# Fitting a minibinder to a DinB family protein

The surface this binder covers is a patchwork of helices, short strands and loops on a DinB family protein from Bacillales. It offers a hydrophobic stretch, an exposed strand edge, several histidines and scattered charges. Every structure and binding effect here is a computed estimate, not a measurement.

The target: MYELKLIETYKTDLEKYSVEQLRYSPAVEAWSISQVYDHVIVVAHEYLDQVDTCATLKTKQKSGKTDFGEQLFKRGSFPAIKIKLPDELNAPPSNIDSKEFLQNRLTELSERMKILRETAAESNREYKIKHGGFGWLNAQEWYDLIGMHFRHHTRQIEETNKSNRSE

The starting minibinder, 89 residues long: MRAVLDSPSAVERFRERAKEILPEDQEFADAFADILEKYFRKIEEDPNSGVRIYVTLDGNNLPVEIEIIYFSPIVEPLLRDLRQFLRPF

Modelled complex:
Amino acid sequence: MYELKLIETYKTDLEKYSVEQLRYSPAVEAWSISQVYDHVIVVAHEYLDQVDTCATLKTKQKSGKTDFGEQLFKRGSFPAIKIKLPDELNAPPSNIDSKEFLQNRLTELSERMKILRETAAESNREYKIKHGGFGWLNAQEWYDLIGMHFRHHTRQIEETNKSNRSE
Amino acid sequence: MRAVLDSPSAVERFRERAKEILPEDQEFADAFADILEKYFRKIEEDPNSGVRIYVTLDGNNLPVEIEIIYFSPIVEPLLRDLRQFLRPF
């Protein structure tokens, strides 16, 4: 399963960073690698919560994705845009987690994704929860966002690694 | 220079400026504008609410500050919609 391979890559790469590299912010408003890890894990669990919710629905939804949502799923990837979220919408991701703690969180996420993969695949495609920007998504679509989101932030980690490179 | 989106007309001007950026950024800008326009129109439909929304953009046309005056059920979902839309980026 491709998404689980992404998580294994994150776990393998995590062991390669020094604590200094993990916590390094390349600019005042830029995330460290630790913050990117925290962010992708938190958002993945939020998407899995929606997978669970879709599985409990009893009423079919005929409405579909927004135009942006349709393009997103057609491409299978987020556009290469980075946003600093206004404070009113979110606290910044954690930059104090140990490697061991991040490893444990990635393992927990991977196990939850394995459990909910069947739920997502077997859920009625007309049972949907509305995403504020992407429109009405069924369980499989909420699940598929996780891999897209990990790939999106992989680009950000690669850019941070270029700034953080040393001989 | 920051710009402020506070009305459907401000959103329309934002869409026009966004046409001069990369295609992926245009898709994002249109989707962002759609969310805001929805809530600005809801505010216009309930003029007694007193609700006002101000979204401040940076020089790259990305949101950096959001202020809502007089929270109400009309616009309460705006914060959820924006958080869901913006947060993964």

Each variant makes one swap in the best design so far and is compared with that design.

## The binder's C-terminal end

The binder's F85, in its third helix, rests against target F68, G133 and F134. Is predicted binding weaker or stronger with F to L at position 85?

Result: Neither, so the starting design stays. Leucine keeps target F68 and G133 but loses F134. Elsewhere, binder E27 gains target D67 but loses its salt bridge to R75, and binder F89 loses its hydrogen bond to target H152. The ring seems dispensable.

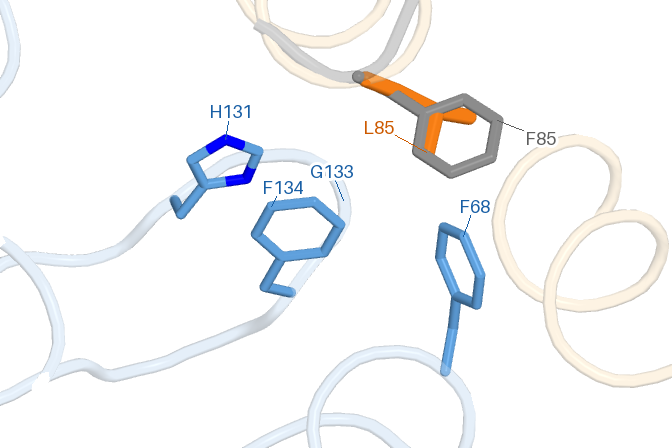
F to L at position 85, with the old side chain gray, the new one orange, and target F68, H131, G133 and F134 blue. Only one of the repeated predictions is pictured each time, with dashes for its possible hydrogen bonds; the text goes by what most predictions agree on, which may be fewer bonds.

Binder R87 forms a salt bridge with target E46, touches V43, L85 and N90, and hydrogen-bonds through its backbone to H39. Would R to I at position 87 change the modelled binding?

Result: Yes, it is predicted to be far weaker, and arginine stays. The variant cannot be placed reliably on the target. A short, uncharged side chain presumably cannot replace arginine's reach and charge.

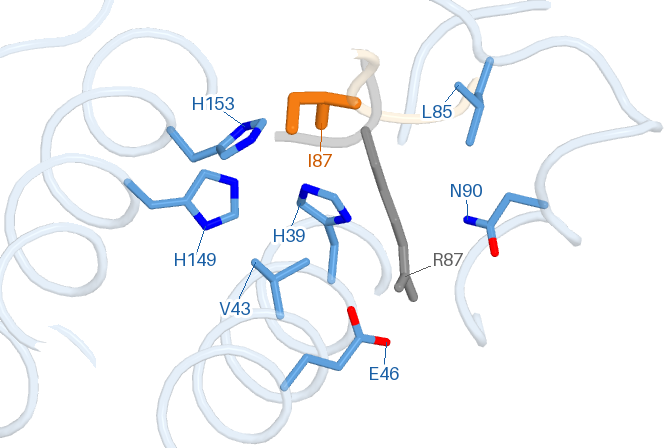
R to I at position 87, overlaid on the earlier design's pose, near target H39, V43, E46, L85 and N90.

Next door, binder P88 lies against target F78 and H149, its backbone hydrogen-bonded to H149 and H153. Suppose a colleague expects P to L at position 88 to bind more poorly. Does the prediction agree?

Result: Yes, predicted binding weakens, so proline stays. Leucine adds target Y47 and F134, and a backbone bond moves from H149 to H152. Among losses elsewhere is binder R83's salt bridge to target E46. Proline's rigidity may matter more than extra hydrophobic contact.

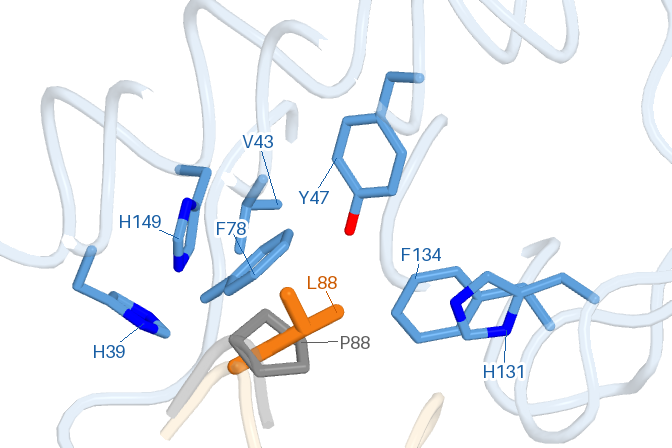
P to L at position 88, with target Y47, F78, F134 and H149.

## The strand edge

Binder P63, in the third strand, only grazes target K84 and P86. Does P to N at position 63 leave predicted affinity unchanged?

Result: No, predicted affinity rises, and this becomes the best design so far. Asparagine settles against target K84. Binder N60 gains hydrogen bonds to the backbone of target A80 and K82, and binder D25 gains a salt bridge to target R75, though binder R83 loses its bridge to target E46. Proline suits strands poorly, so removing it may help the two backbones pair.

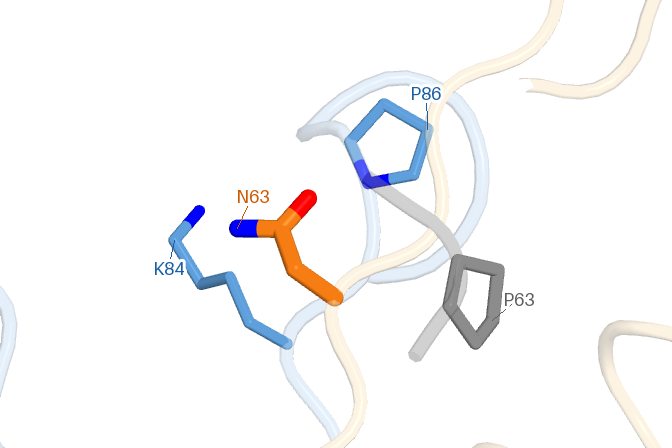
P to N at position 63, beside target K84 and P86.

## The binder's third helix

Binder Q84 touches target H131, hydrogen-bonds to it through its own backbone, and bonds through its side chain to the backbone of target G132. With Q to R at position 84, is the binder expected to hold on any differently?

Result: Yes, its predicted hold loosens, and the swap is dropped. Arginine only brushes target H131, the hydrogen bonds vanish, and binder D81 loses target G132. The longer, charged side chain probably fits poorly where the amide sat.

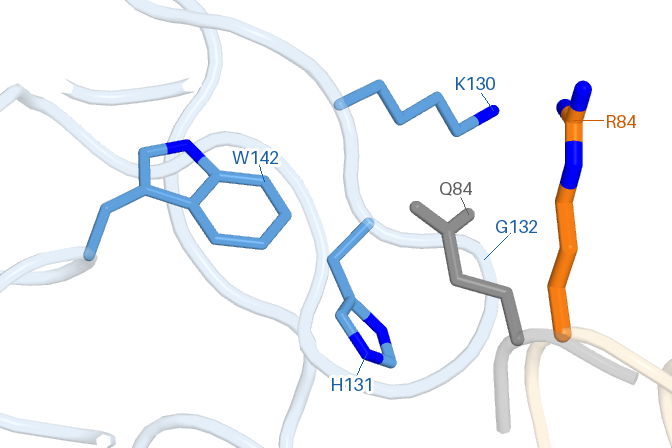
Q to R at position 84, with target K130, H131, G132 and W142.

Consider the same glutamine, bonded to target H131 and G132. Does Q to T at position 84 do anything to computed binding?

Result: Yes, computed binding weakens, and glutamine stays. Threonine preserves the contacts with target H131 but loses the bond to G132, probably because it is too short. Both replacements lose that bond, which suggests it matters.

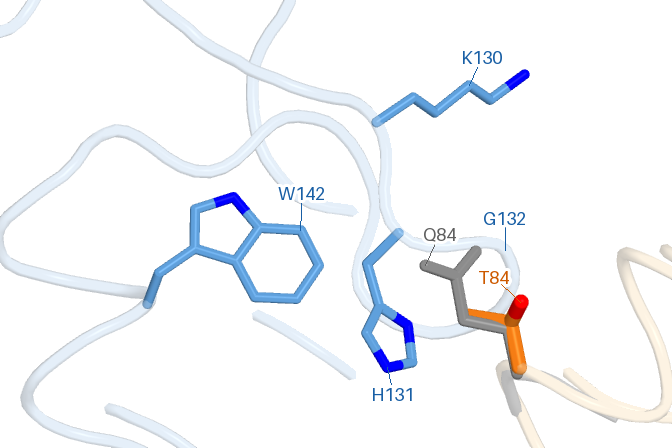
Q to T at position 84, with target K130, H131, G132 and W142.

Binder F85 still meets target F68, G133 and F134, now in a design carrying N63. Is predicted binding weaker or stronger with F to L at position 85?

Result: Stronger in the prediction, and leucine joins N63 in the best design so far. It again keeps target F68 and G133, while binder E27 gains target D67. This time the backbone of binder E24 bonds to target R75, and binder F89 keeps its bond to target H152. The swap's value appears to depend on the fit that N63 allows.

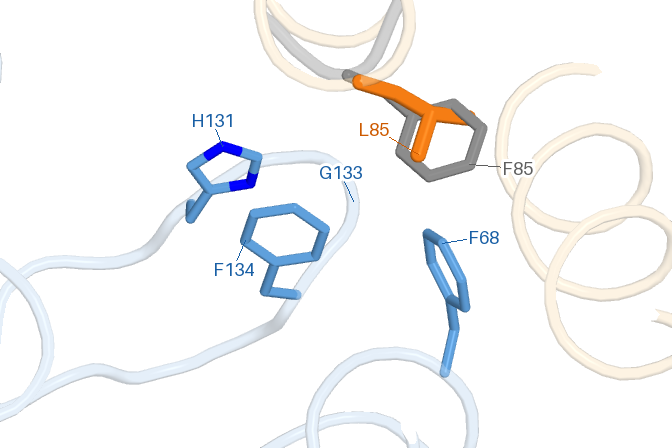
F to L at position 85, near target F68, H131, G133 and F134.

## A binder loop and the paired strand

Binder E24 sits in a loop, its backbone hydrogen-bonded to target R75. Would E to I at position 24 make the modelled binding any different?

Result: Yes, modelled binding is weaker, so glutamate stays. Isoleucine makes no lasting target contact, and binder E27 and F89 lose hydrogen bonds to target Q71 and H152, respectively. Since the old bond came from the backbone, the branched side chain may act by shifting the loop.

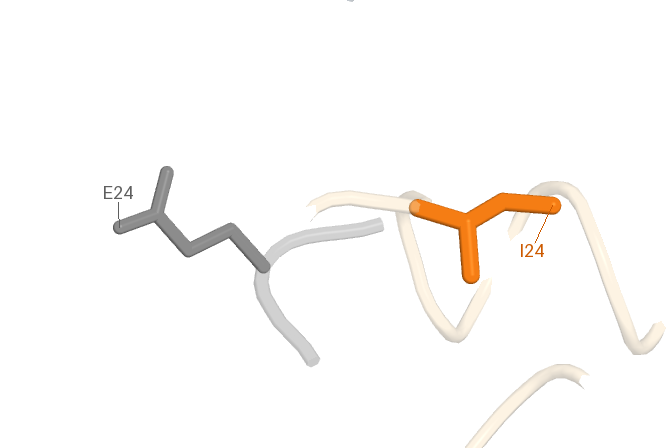
E to I at position 24, with the old binder overlaid on the new pose and no target residue near enough to draw.

Binder L62 pairs its backbone with target K82 and K84 and leans on I83. A colleague suspects that L to M at position 62 binds more poorly. Is that the prediction?

Result: No, predicted binding is comparable, and leucine stays. Methionine keeps the same contacts, while binder D25 picks up target P79. Backbone pairing plausibly works with either hydrophobic side chain.

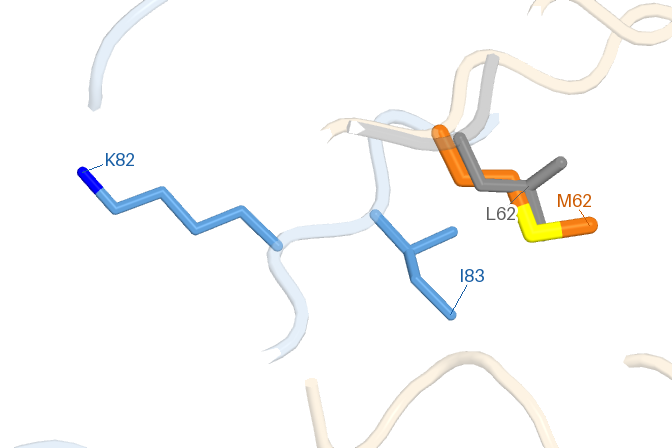
L to M at position 62, beside target K82 and I83.

## Along the hydrophobic surface

The binder's L85 lies against target F68 and G133. Does L to W at position 85 leave expected affinity intact?

Result: No, expected affinity drops, and leucine stays. Tryptophan adds target H131 and F134, but binder E24 loses target R75, and binder E27 loses target D67 and its bond to Q71. The bulky ring may gain local contact by displacing another part of the binder.

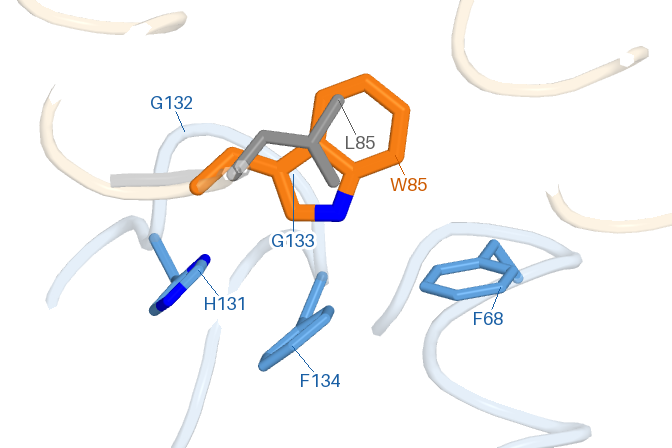
L to W at position 85, with target F68, H131, G132, G133 and F134.

Binder V64 pairs its backbone with target K84 and touches target L85. If we swap V to Y at position 64, does the modelled binder hold on any differently?

Result: Yes, it is predicted to hold less well, so valine stays. Tyrosine spreads over target L85, P86 and L89, but the pairing with K84 disappears, as does binder N63's contact there. The ring likely pries the strands apart.

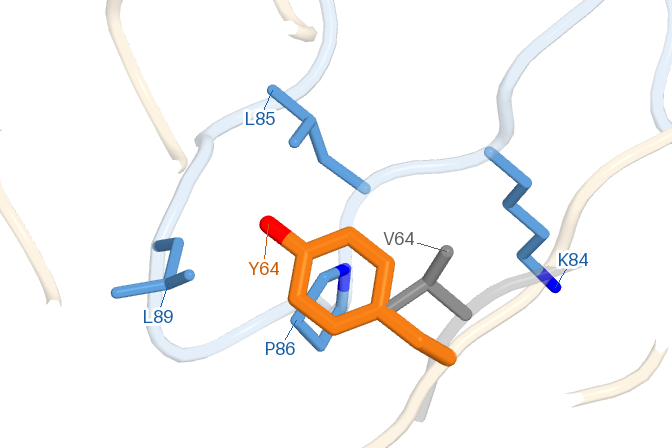
V to Y at position 64, with target K84, L85, P86 and L89.

In the second helix, binder F28 nestles among target F68, I81 and I83. Does F to L at position 28 do anything at all to predicted binding?

Result: Not really, and phenylalanine stays. Leucine keeps target F68 and I81 but loses I83. Binder L22 and N60 now touch target I81, which may compensate.

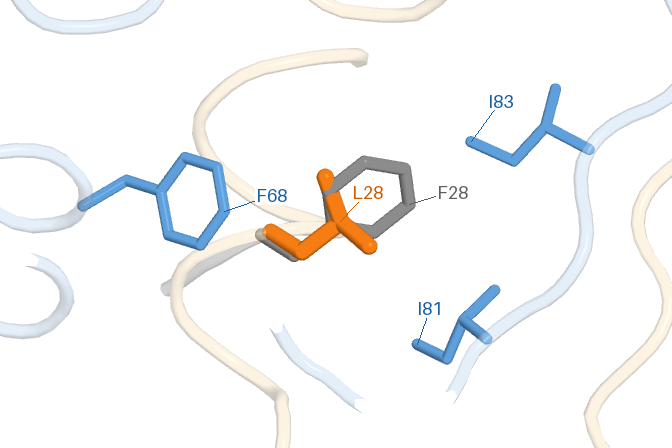
F to L at position 28, among target F68, I81 and I83.

Binder L82, in the third helix, makes only glancing contact with target L89. Is computed binding weaker or stronger with L to I at position 82?

Result: Neither, and the swap is not kept. Isoleucine merely skims target L85 and L89, so neither side chain seems to contribute much to the interface.

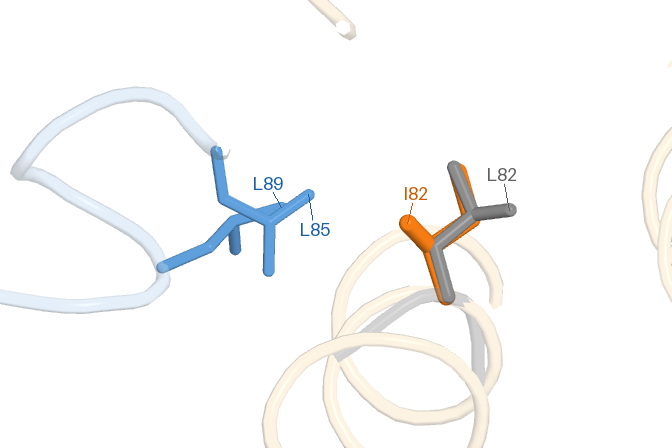
L to I at position 82, near target L85 and L89.

## The second helix and the loop before it

Binder D25 forms a salt bridge with target R75 and touches I81. Would D to F at position 25 alter the predicted binding?

Result: Yes, predicted binding is weaker, and aspartate stays. The ring lies on target P79 and I81, but both the salt bridge and binder E24's bond to target R75 are gone. Hydrophobic contact apparently cannot replace these polar links.

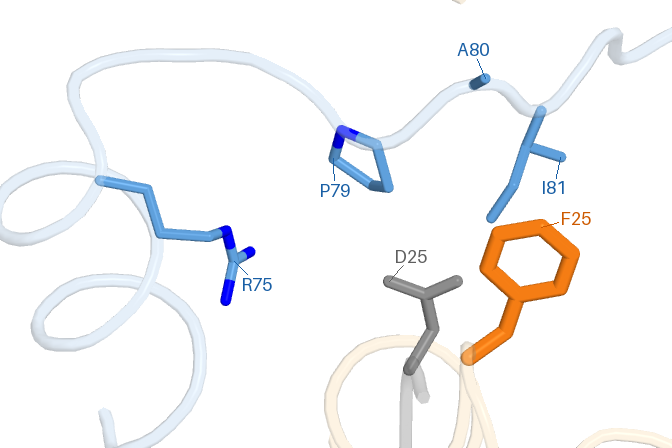
D to F at position 25, with target R75, P79, A80 and I81.

Take that aspartate again, paired with target R75 and touching I81. Our colleague expects D to N at position 25 to bind more poorly. Does the prediction bear that out?

Result: No, predicted binding is comparable, and aspartate stays. Asparagine hydrogen-bonds to target R75 and still touches I81. Together with the phenylalanine variant, this suggests that R75 needs a polar partner here, though not necessarily a charged one.

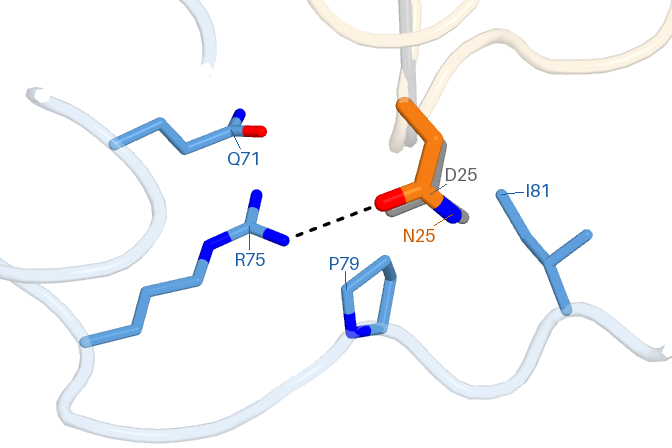
D to N at position 25, with target Q71, R75, P79 and I81.

Return to binder F28, set against target F68, I81 and I83. Does F to A at position 28 leave computed affinity intact?

Result: No, computed affinity falls, and the swap is dropped. Alanine reaches only target F68, probably leaving a gap that phenylalanine or leucine can fill.

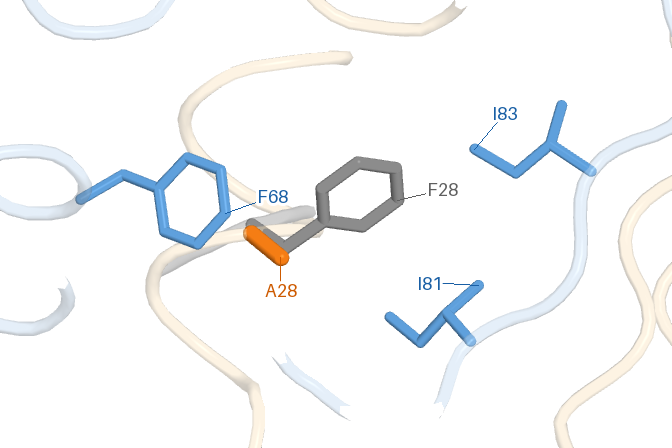
F to A at position 28, among target F68, I81 and I83.

The ring of binder F28 thus still meets target F68, I81 and I83. With F to Y at position 28, is the binder expected to hold on any differently?

Result: Yes, its predicted hold is far weaker, and phenylalanine stays. Tyrosine touches the same residues, while binder F89 loses its bond to target H152. These contacts hardly explain so large a drop. One possibility is the cost of burying a hydroxyl among hydrophobic neighbours.

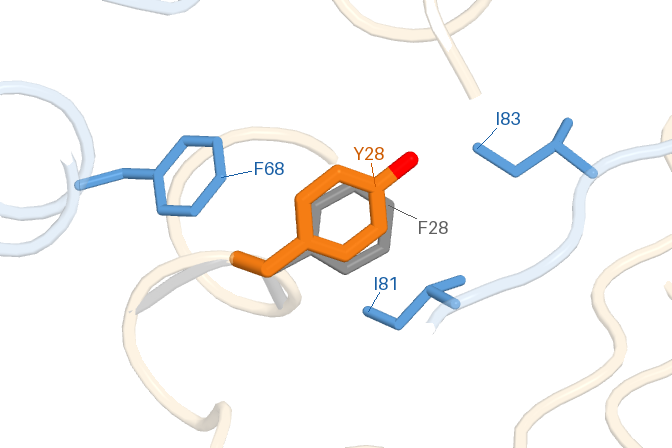
F to Y at position 28, among target F68, I81 and I83.

## The whole interface

The best design overall carries P to N at position 63 and F to L at position 85. It is predicted to bind far better than the start, with a confidently modelled interface.

Its sequence: MRAVLDSPSAVERFRERAKEILPEDQEFADAFADILEKYFRKIEEDPNSGVRIYVTLDGNNLNVEIEIIYFSPIVEPLLRDLRQLLRPF

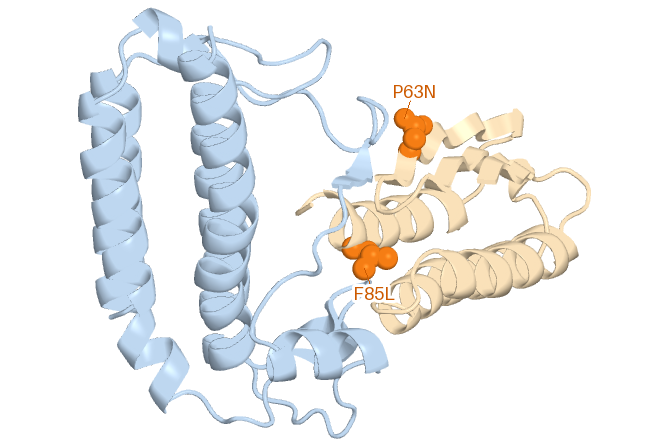
The final complex, with the target pale blue, the binder pale orange, and the changed side chains at positions 63 and 85 as orange spheres.

What does this target want from a binder? At the binder's C-terminal end, the predictions favor R87 reaching target E46, P88 presenting its backbone to the target's histidines, and Q84 bonding to target G132. With N63 present, they prefer leucine at position 85 to either aromatic ring tried. Binder F89 covers target F78, P79, I81 and I83, though no swap tests it.

Along the binder's strand, they favor backbone pairing with target K82 and K84, with leucine or methionine at 62, asparagine over proline at 63, and compact valine at 64. Near target R75, they favor glutamate at binder position 24 and aspartate or asparagine at 25. Position 28 does best with a sizeable, wholly nonpolar side chain, phenylalanine or leucine.

The predictions argue against hydrophobic replacements at binder positions 24, 25 and especially 87, and against alanine or, above all, tyrosine at 28. They also discourage extra bulk at 64, 85 and 88, where larger side chains touch more of the target but cost contacts elsewhere.